# An antibody Fv against elongation factor Tu

An aspartate on a loop of the target, elongation factor Tu from Pseudomonadota, marks this site: in the starting design, both CDR-H2 and CDR-H3 of the antibody converge on it. All structures here are computed rather than measured, as is every verdict on whether a substitution strengthens binding, weakens it or leaves it alone.

Target sequence: MHHIIATIHIADDVDEPKEKGVRSGYSPHHKFASVDFLVSGVHTYENDHLHYPGETLETRISFPSWEYFKDAVKPGDSFEVLELDRLVGYGKVERVL

Starting Fv: VH: QVQLQESGPGLVKPSQTLSLTCSFSGFSPGKTTPVAGWIRQPSGKGLEWLAHITTSGKTYYNPSLKSRLTISKDTSKNQVSLKITSVTAADTAVYFCARGRRRSGRPASWGQGTLVTVSS VL: DIQMTQSTSSLSASVGDRVTITCRASQSIILADNWYQQKPGKAVKLLIYWLSLQGSGVPSRFSGSGSGTDYTLTISSLQQEDFATYFCQQSYGKRLTFGQGTKLEIK

This is the structural model for those sequences.
Amino acid sequence: MHHIIATIHIADDVDEPKEKGVRSGYSPHHKFASVDFLVSGVHTYENDHLHYPGETLETRISFPSWEYFKDAVKPGDSFEVLELDRLVGYGKVERVL
Amino acid sequence: QVQLQESGPGLVKPSQTLSLTCSFSGFSPGKTTPVAGWIRQPSGKGLEWLAHITTSGKTYYNPSLKSRLTISKDTSKNQVSLKITSVTAADTAVYFCARGRRRSGRPASWGQGTLVTVSS
Amino acid sequence: DIQMTQSTSSLSASVGDRVTITCRASQSIILADNWYQQKPGKAVKLLIYWLSLQGSGVPSRFSGSGSGTDYTLTISSLQQEDFATYFCQQSYGKRLTFGQGTKLEIK
């Protein structure tokens, strides 16, 4: 079910930080440099707590559309975490599962 | 396609206030002024971040210079301004304005820079 | 305050070389490393942000890597237009800081 393990940093250096926090089930968009479109994915964190701007998390991500872009994603790739045009975080692919 | 242009005095005397303006063009009409800031470079030296201001108007300053810096914006004119008080020769530099990508304060698109010399 | 140190101030290389420029942070910046290219008379260009994301229009020969305190910019096959000064910059802290620059010169 999960497609990648990533390191996620919840941005605190942006105009609209995600101040109310995120928890497992958070479903933002992701922009990989190697993929021409935004893809939605569901985050699962190591615990069930709220996490706030400035935190860095090991995250498992499940992408409903994985089959359309999986070949373009490699370990070491970085990506942006977005809510539409709002930048909310950054990620690095640690492993493709 | 966003273009940034710095405007400044060229020459400023010691102890005076240095005023700089950055004008933005080439983005969609009616959009808010992007996250923008200032970086400087003394001749033959590295880059020093000075300040940035967010879309909502929140300001961030280099703490070593904070007491002398004021950044502000005029959204109706698409301009961001920086003032540096009590200048000395150490403030002689090329001053760049820059905007962030996707509302980030990280400089992404830079102007060409304007030289400011502090001299008697 | 997070200091970024580029221990090499200048580096000589030939067209076609693989070039690596390094940067060390005074504390972990948790992958928030960025790289800029400066040429005389030209606007400064964002090459790499947040470890390995490429800026707009940046050729694929430019790549970033690293972790913890140690970060690198790699140019896989140096081109004539790549002779410039390169700066690393951290965006982990609330205050942005740059390395002092590495000038890449023709050998």

Numbering runs sequentially along each chain shown, rather than by an antibody scheme. Binder residues carry the label VH or VL, and unlabelled residues belong to the target. The aspartate is D15, in an acidic loop with D13 and E16, and nearby strands present H9, S78, E80, L87, Y90 and K92. Each step alters the template, meaning the best design so far.

## CDR-H3 and the target strands

Step 1. VH R101 forms a salt bridge with E80, while VH A36 in CDR-H1 has no steady target contact. What does VH A36->I/VH R101->G do?

Result: The variant ranks far lower, and its pose is too uncertain to read. Losing the charge opposite E80 is a plausible cause, though the larger isoleucine may also contribute.

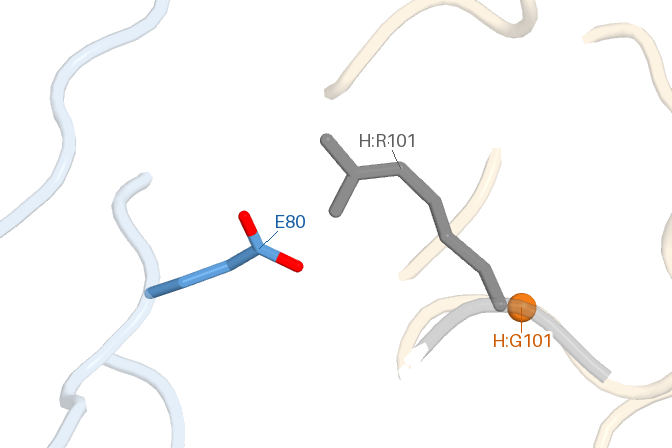
VH R101->G beside target E80, with the old side chain in gray, the new in orange and the target in blue. Dashes in these pictures mark polar contacts in a single prediction; the description keeps to bonds found in a majority of the models.

Step 2. VH R101->K alone exchanges the partner of E80 for another positive residue. How does lysine compare?

Result: Predicted affinity falls sharply, and no reliable pose emerges. Charge alone appears insufficient; E80 may need the reach and flat, hydrogen-bonding guanidinium of arginine.

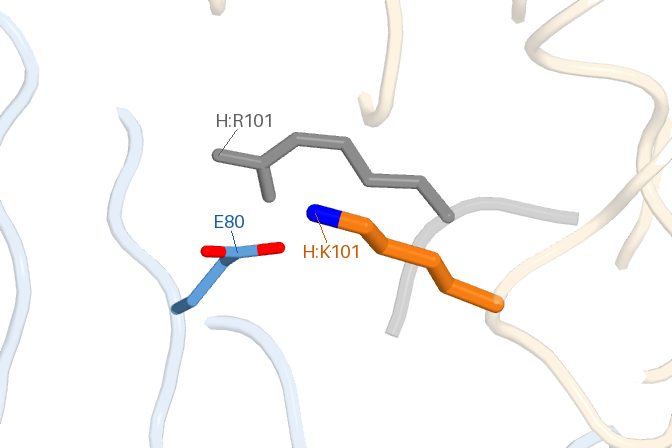
VH R101->K near target E80, laid onto the earlier design's pose.

Step 3. VL Y92 in CDR-L3 rests against H9, and VH R101 pairs with E80. What follows from VH R101->G/VL Y92->Q?

Result: The design ranks lower and cannot be placed with confidence. This fits a need for the arginine, but the glutamine's share is unresolved.

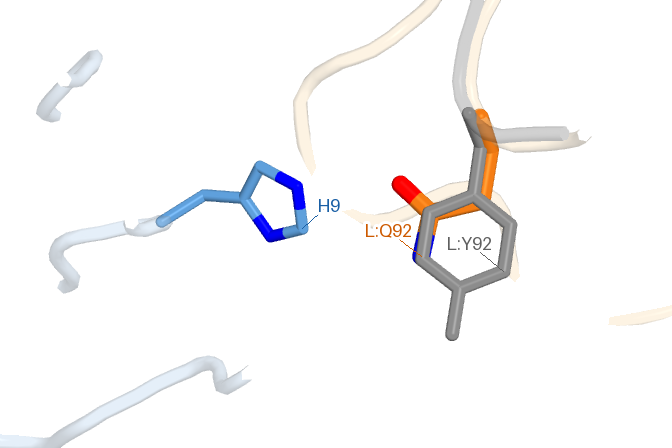
VL Y92->Q beside target H9.

Step 4. VH R102 also pairs with E80 and lies against L82 and L87, while VL L53 touches S78 and F79. How does VH R102->Y/VL L53->I fare?

Result: The pair is predicted to diminish binding greatly, leaving no trustworthy pose. Tyrosine cannot form the salt bridge, and isoleucine branches nearer the backbone than leucine. Either could be responsible.

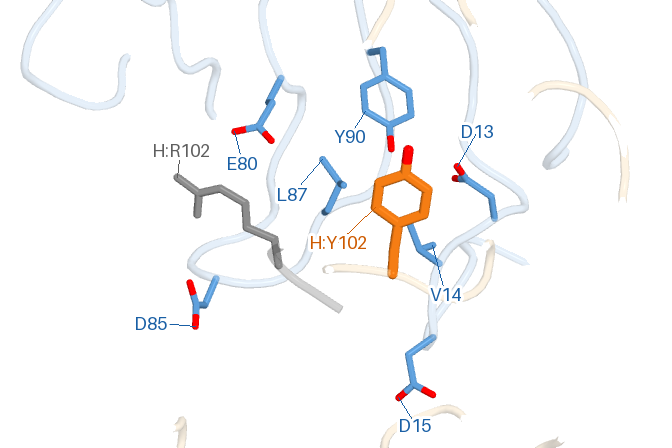
VH R102->Y laid onto the earlier design's pose, near target D15, E80 and L87.

Step 5. VL L51 leans on K92, and VL K94 makes no consistent target contact. What is the effect of VL L51->F/VL K94->Y?

Result: Predicted affinity falls steeply, and the geometry is uncertain. The phenyl ring may crowd K92, or removing a positive charge may be costly against this acidic site. The starting design remains the template.

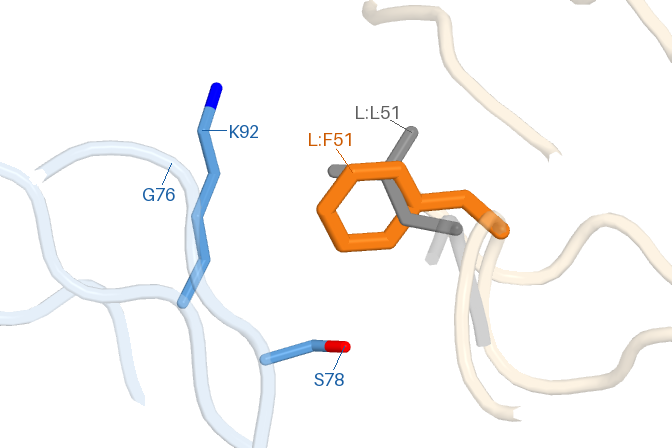
VL L51->F among target G76, S78 and K92.

## The acidic loop and the VL contacts

Step 6. VH V35 only grazes D15, and VH G105 hydrogen-bonds to D13, backbone to backbone. What happens with VH V35->S/VH G105->W?

Result: The modelled interface improves, and this variant becomes the template. VH W105 keeps the backbone bond, covers D13 and V14, and hydrogen-bonds to D15. VH S35 and VH H52 now bond to D15 too, while VH T54 and VH S56 cease to. The carboxylate may be better served by its new donors, and the indole adds packing, but neither substitution can be credited alone.

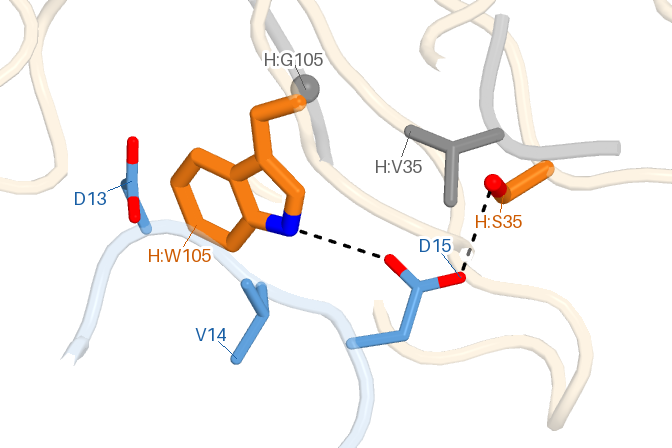
VH V35->S/VH G105->W with target D13, V14 and D15.

Step 7. VH S104 brushes D13, V14, L87 and Y90, and VL S52 hydrogen-bonds to S78. Where does VH S104->M/VL S52->N rank?

Result: It ranks far lower, with no dependable pose. Methionine may not fit between the target's loop and strands, or asparagine may disturb the bond to S78.

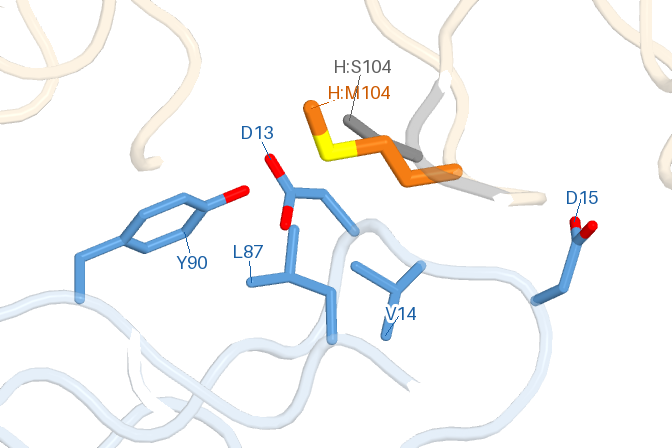
VH S104->M amid target D13, V14, L87 and Y90.

Step 8. In CDR-L1, VL I30 lies against T56, and VL L31 against T7 and K92. What comes of VL I30->P/VL L31->G?

Result: Predicted affinity rises, and both substitutions enter the template. VL P30 still meets T56, while VL G31 has no lasting contact, so the contacts do not explain the gain. Rigid proline beside flexible glycine may favor a more suitable loop shape.

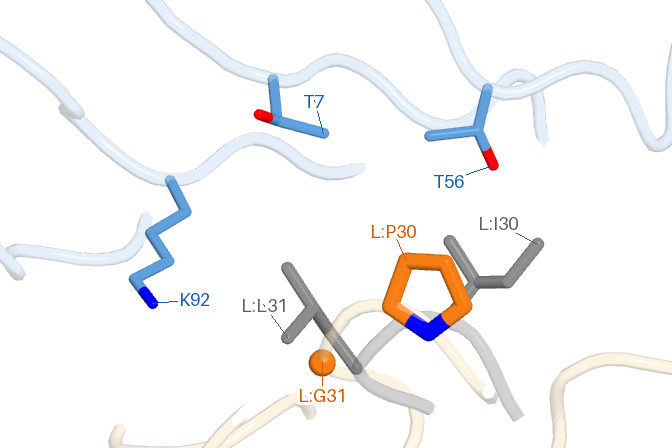
VL I30->P/VL L31->G with target T7, T56 and K92.

Step 9. VH S104 still skims D13, V14, L87 and Y90, and VL L53 sits on S78 and F79. What does VH S104->T/VL L53->R do?

Result: It is predicted to diminish binding severely, and the complex is poorly defined. Even an added methyl may crowd VH position 104, or the strand contact may suit leucine better than a charged group.

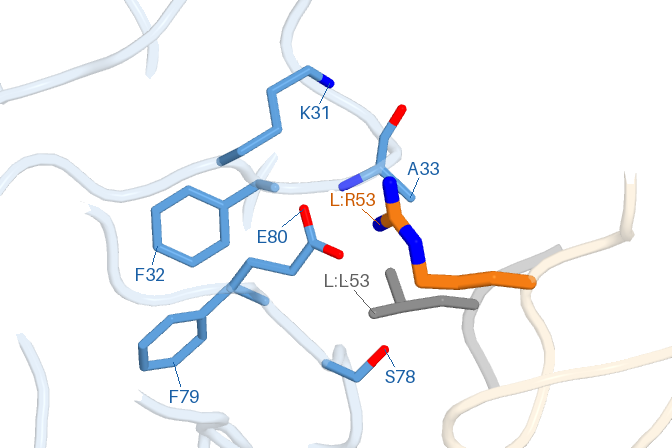
VL L53->R near target A33, S78, F79 and E80.

Step 10. VH R101 pairs with E80, while VL W50 lies against H9 and Y90 and bonds through its backbone to S78. How does VH R101->H/VL W50->M compare?

Result: Predicted affinity falls a long way, without a credible pose. Histidine is shorter than arginine and mostly neutral, and methionine lacks the broad face of an indole, so both contacts may suffer.

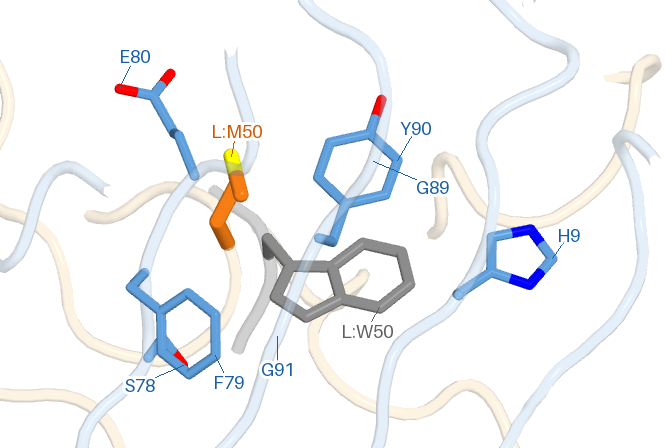
VL W50->M among target H9, S78, E80 and Y90.

## CDR-H3 along the acidic loop

Step 11. VH W105 covers D13 and V14 and bonds to D15 and the D13 backbone. What happens with VH W105->S alone?

Result: The modelled interface deteriorates, so tryptophan stays. Serine retains the backbone bond and adds its own to the D13 backbone, and VH R106 gains a salt bridge with D13. These apparently fail to make up for the indole's packing and its bond to D15.

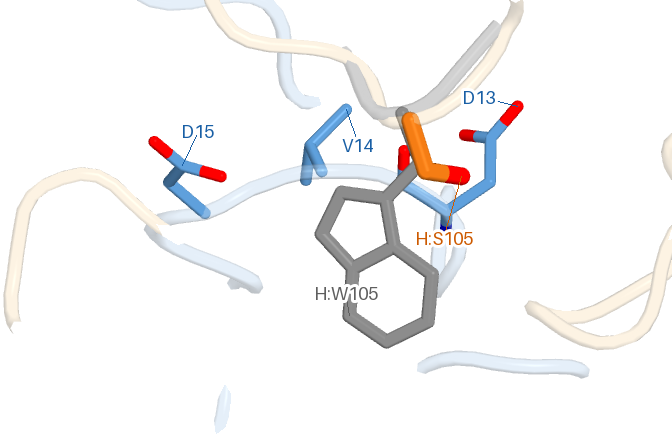
VH W105->S beside target D13, V14 and D15.

Step 12. VH R102 engages E80, L82 and L87, and VH S104 lightly touches D13, V14, L87 and Y90. What follows from VH R102->Y/VH S104->Y?

Result: The variant ranks far lower, and its placement is unreliable. A lost salt bridge and crowding are both plausible, since neither position is varied alone.

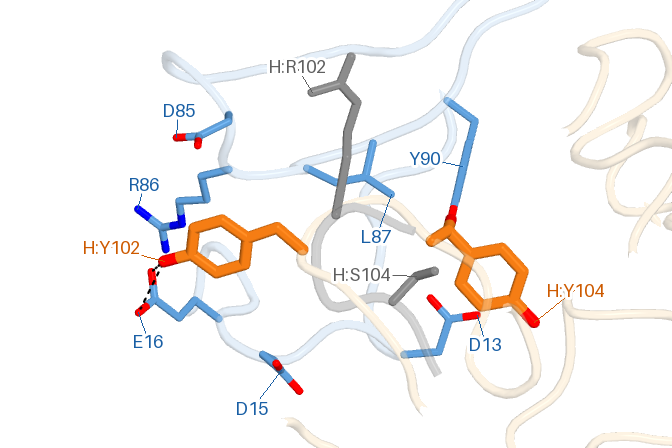
VH R102->Y/VH S104->Y near target D13, D15, L87 and Y90.

Step 13. VH R103 lies on D15, bonds to it backbone to backbone, and forms salt bridges with E16 and D85; VL K94 just reaches D12. How does VH R103->N/VL K94->Y fare?

Result: Predicted affinity falls sharply. VH N103 keeps the D15 contacts and now touches L87 and bonds to its backbone, but the salt bridges vanish and VH R102 leaves L87. VL Y94 only grazes D12. The cause could be rearrangement within CDR-H3 or the VL substitution, which also appears in step 5.

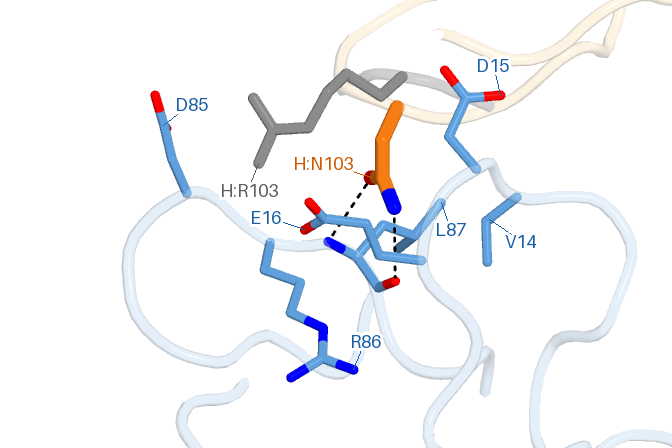
VH R103->N with target D15, E16, D85 and L87.

## Around CDR-H3: CDR-L1, CDR-H2 and their neighbors

Step 14. VL I29 in CDR-L1 has no steady contact with the target. What is the effect of VL I29->T?

Result: The substitution is predicted to boost binding and joins the template. Threonine makes no steady contact either, but elsewhere VH R106 gains a salt bridge with D13, VL P30 meets H9, and VL S52 bonds to the S78 backbone. Lost are the packing of VH R106 on Y90 and of VL Y92 on H9, and a bond from VL Y49 to E80. The benefit is probably indirect, perhaps a small shift in how the Fv sits.

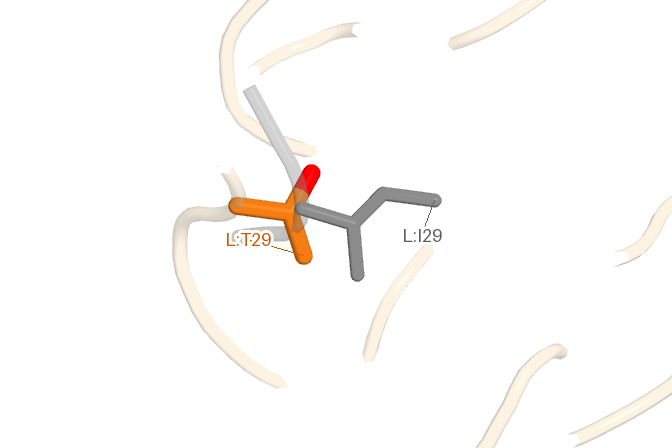
VL I29->T, with no target residue close enough to be drawn.

Step 15. VH T55 hydrogen-bonds to D15 through both backbone and side chain. What does VH T55->Y do?

Result: Predicted affinity holds about level, and the template keeps threonine. Tyrosine preserves only the backbone bond, suggesting that the threonine hydroxyl is dispensable when D15 has other donors.

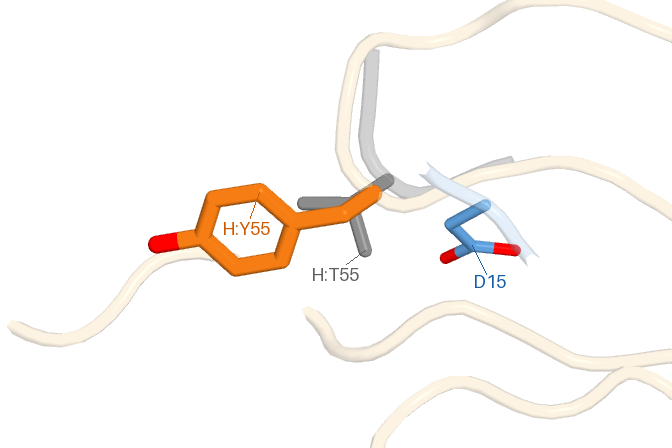
VH T55->Y beside target D15.

Step 16. VH R103 still holds D15 and pairs with E16 and D85. Where does VH R103->Y rank?

Result: It ranks about the same and is not carried forward. Tyrosine keeps the backbone bond and lies against D15 and R86, while VH R102 gains a backbone bond with L87 and VL P30 touches T56. These contacts may offset the missing salt bridges, so lost charge at this position is unlikely to explain step 13 by itself.

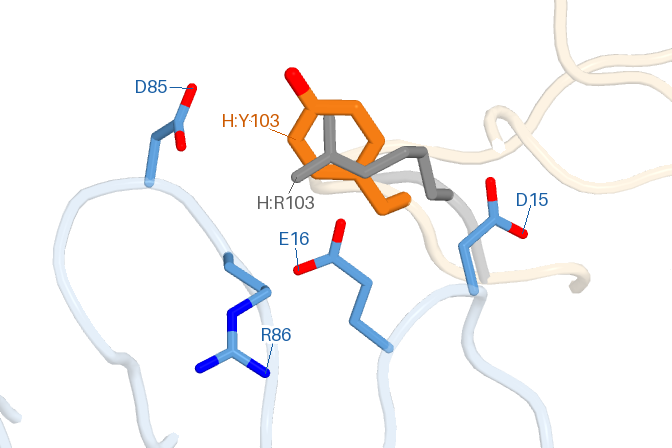
VH R103->Y among target D15, E16, D85 and R86.

Step 17. VH S104 makes glancing contact with D13, V14 and L87, and VL L51 rests on K92. What comes of VH S104->F/VL L51->E?

Result: The design ranks far lower, with no convincing pose. Glutamate could in principle pair with K92, but it gives up leucine's nonpolar surface, and phenylalanine may be too large for the serine's space.

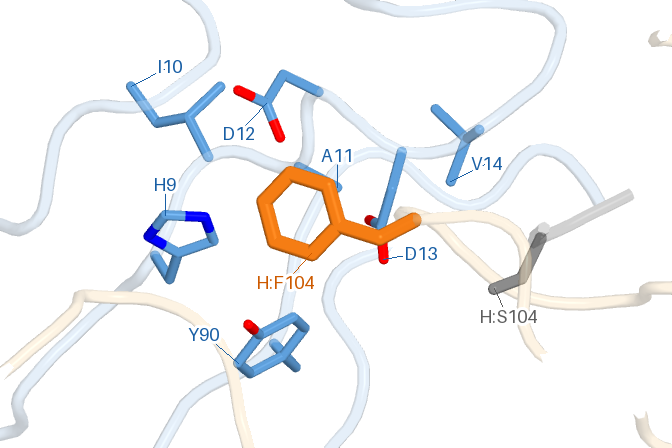
VH S104->F laid onto the earlier design's pose, near target H9, D13, V14 and Y90.

Step 18. VH S35 hydrogen-bonds to D15, and VL S52 to the side chain and backbone of S78. How does VH S35->T/VL S52->Y compare?

Result: The modelled interface deteriorates, and the template stands. VH T35 touches D15 without the hydrogen bond. VL Y52 lies over G76 and D77 and bonds to the G76 backbone, while K92 loses its packing with VL L51 and its bond to the VL G66 backbone. Compact hydroxyls may suit these sites better, though the effects are not separated.

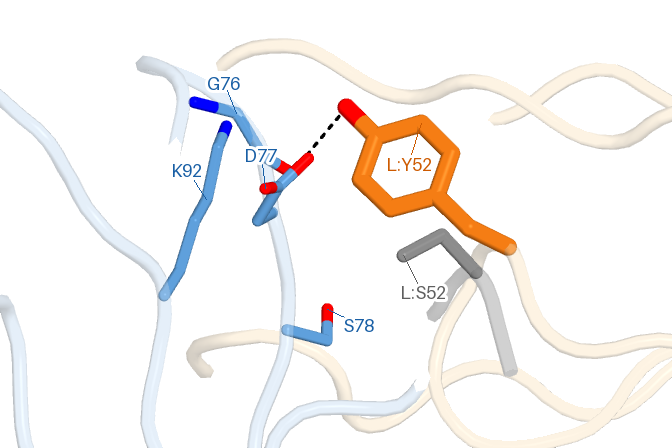
VL S52->Y with target G76, D77, S78 and K92.

## The whole interface

The best design is the template from step 14, which ranks far higher than the start. It carries VH V35->S/VH G105->W and VL I29->T/VL I30->P/VL L31->G.

Final Fv: VH: QVQLQESGPGLVKPSQTLSLTCSFSGFSPGKTTPSAGWIRQPSGKGLEWLAHITTSGKTYYNPSLKSRLTISKDTSKNQVSLKITSVTAADTAVYFCARGRRRSWRPASWGQGTLVTVSS VL: DIQMTQSTSSLSASVGDRVTITCRASQSTPGADNWYQQKPGKAVKLLIYWLSLQGSGVPSRFSGSGSGTDYTLTISSLQQEDFATYFCQQSYGKRLTFGQGTKLEIK

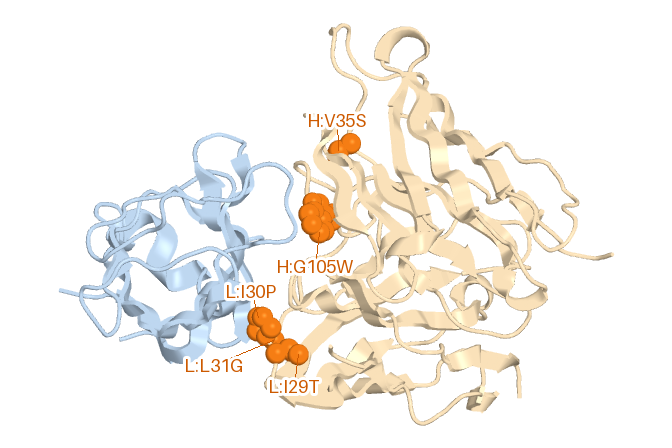
The final complex, with the target in pale blue, the binder in pale orange and the side chains that differ from the start as orange spheres.

The predictions favor a binder that meets this target's acids with arginines and hydrogen-bond donors. The clearest preferences are arginine at VH 101 opposite E80, where even lysine ranks far lower, and tryptophan over serine at VH 105, against D13, V14 and D15. VH R102 and VH R106 add salt bridges to E80 and D13 respectively, while VH S35 and VH H52 bond to D15. VH positions 55 and 103 each accept tyrosine, with their backbone bonds to D15 intact.

Along the strands, the favored design places aromatic VL W50 on E80, L87 and Y90, leucines at VL 51 and 53 against K92 and S78, and a small hydroxyl at VL 52 beside S78. In CDR-L1, the predictions prefer threonine at VL 29 followed by the proline and glycine pair, perhaps for loop shape.

They argue against replacing the arginines facing E80, enlarging VH S104, altering VL positions 50 to 53, or putting tyrosine at VL 94. Apart from VH R101, these cautions rest on paired substitutions and are correspondingly less certain.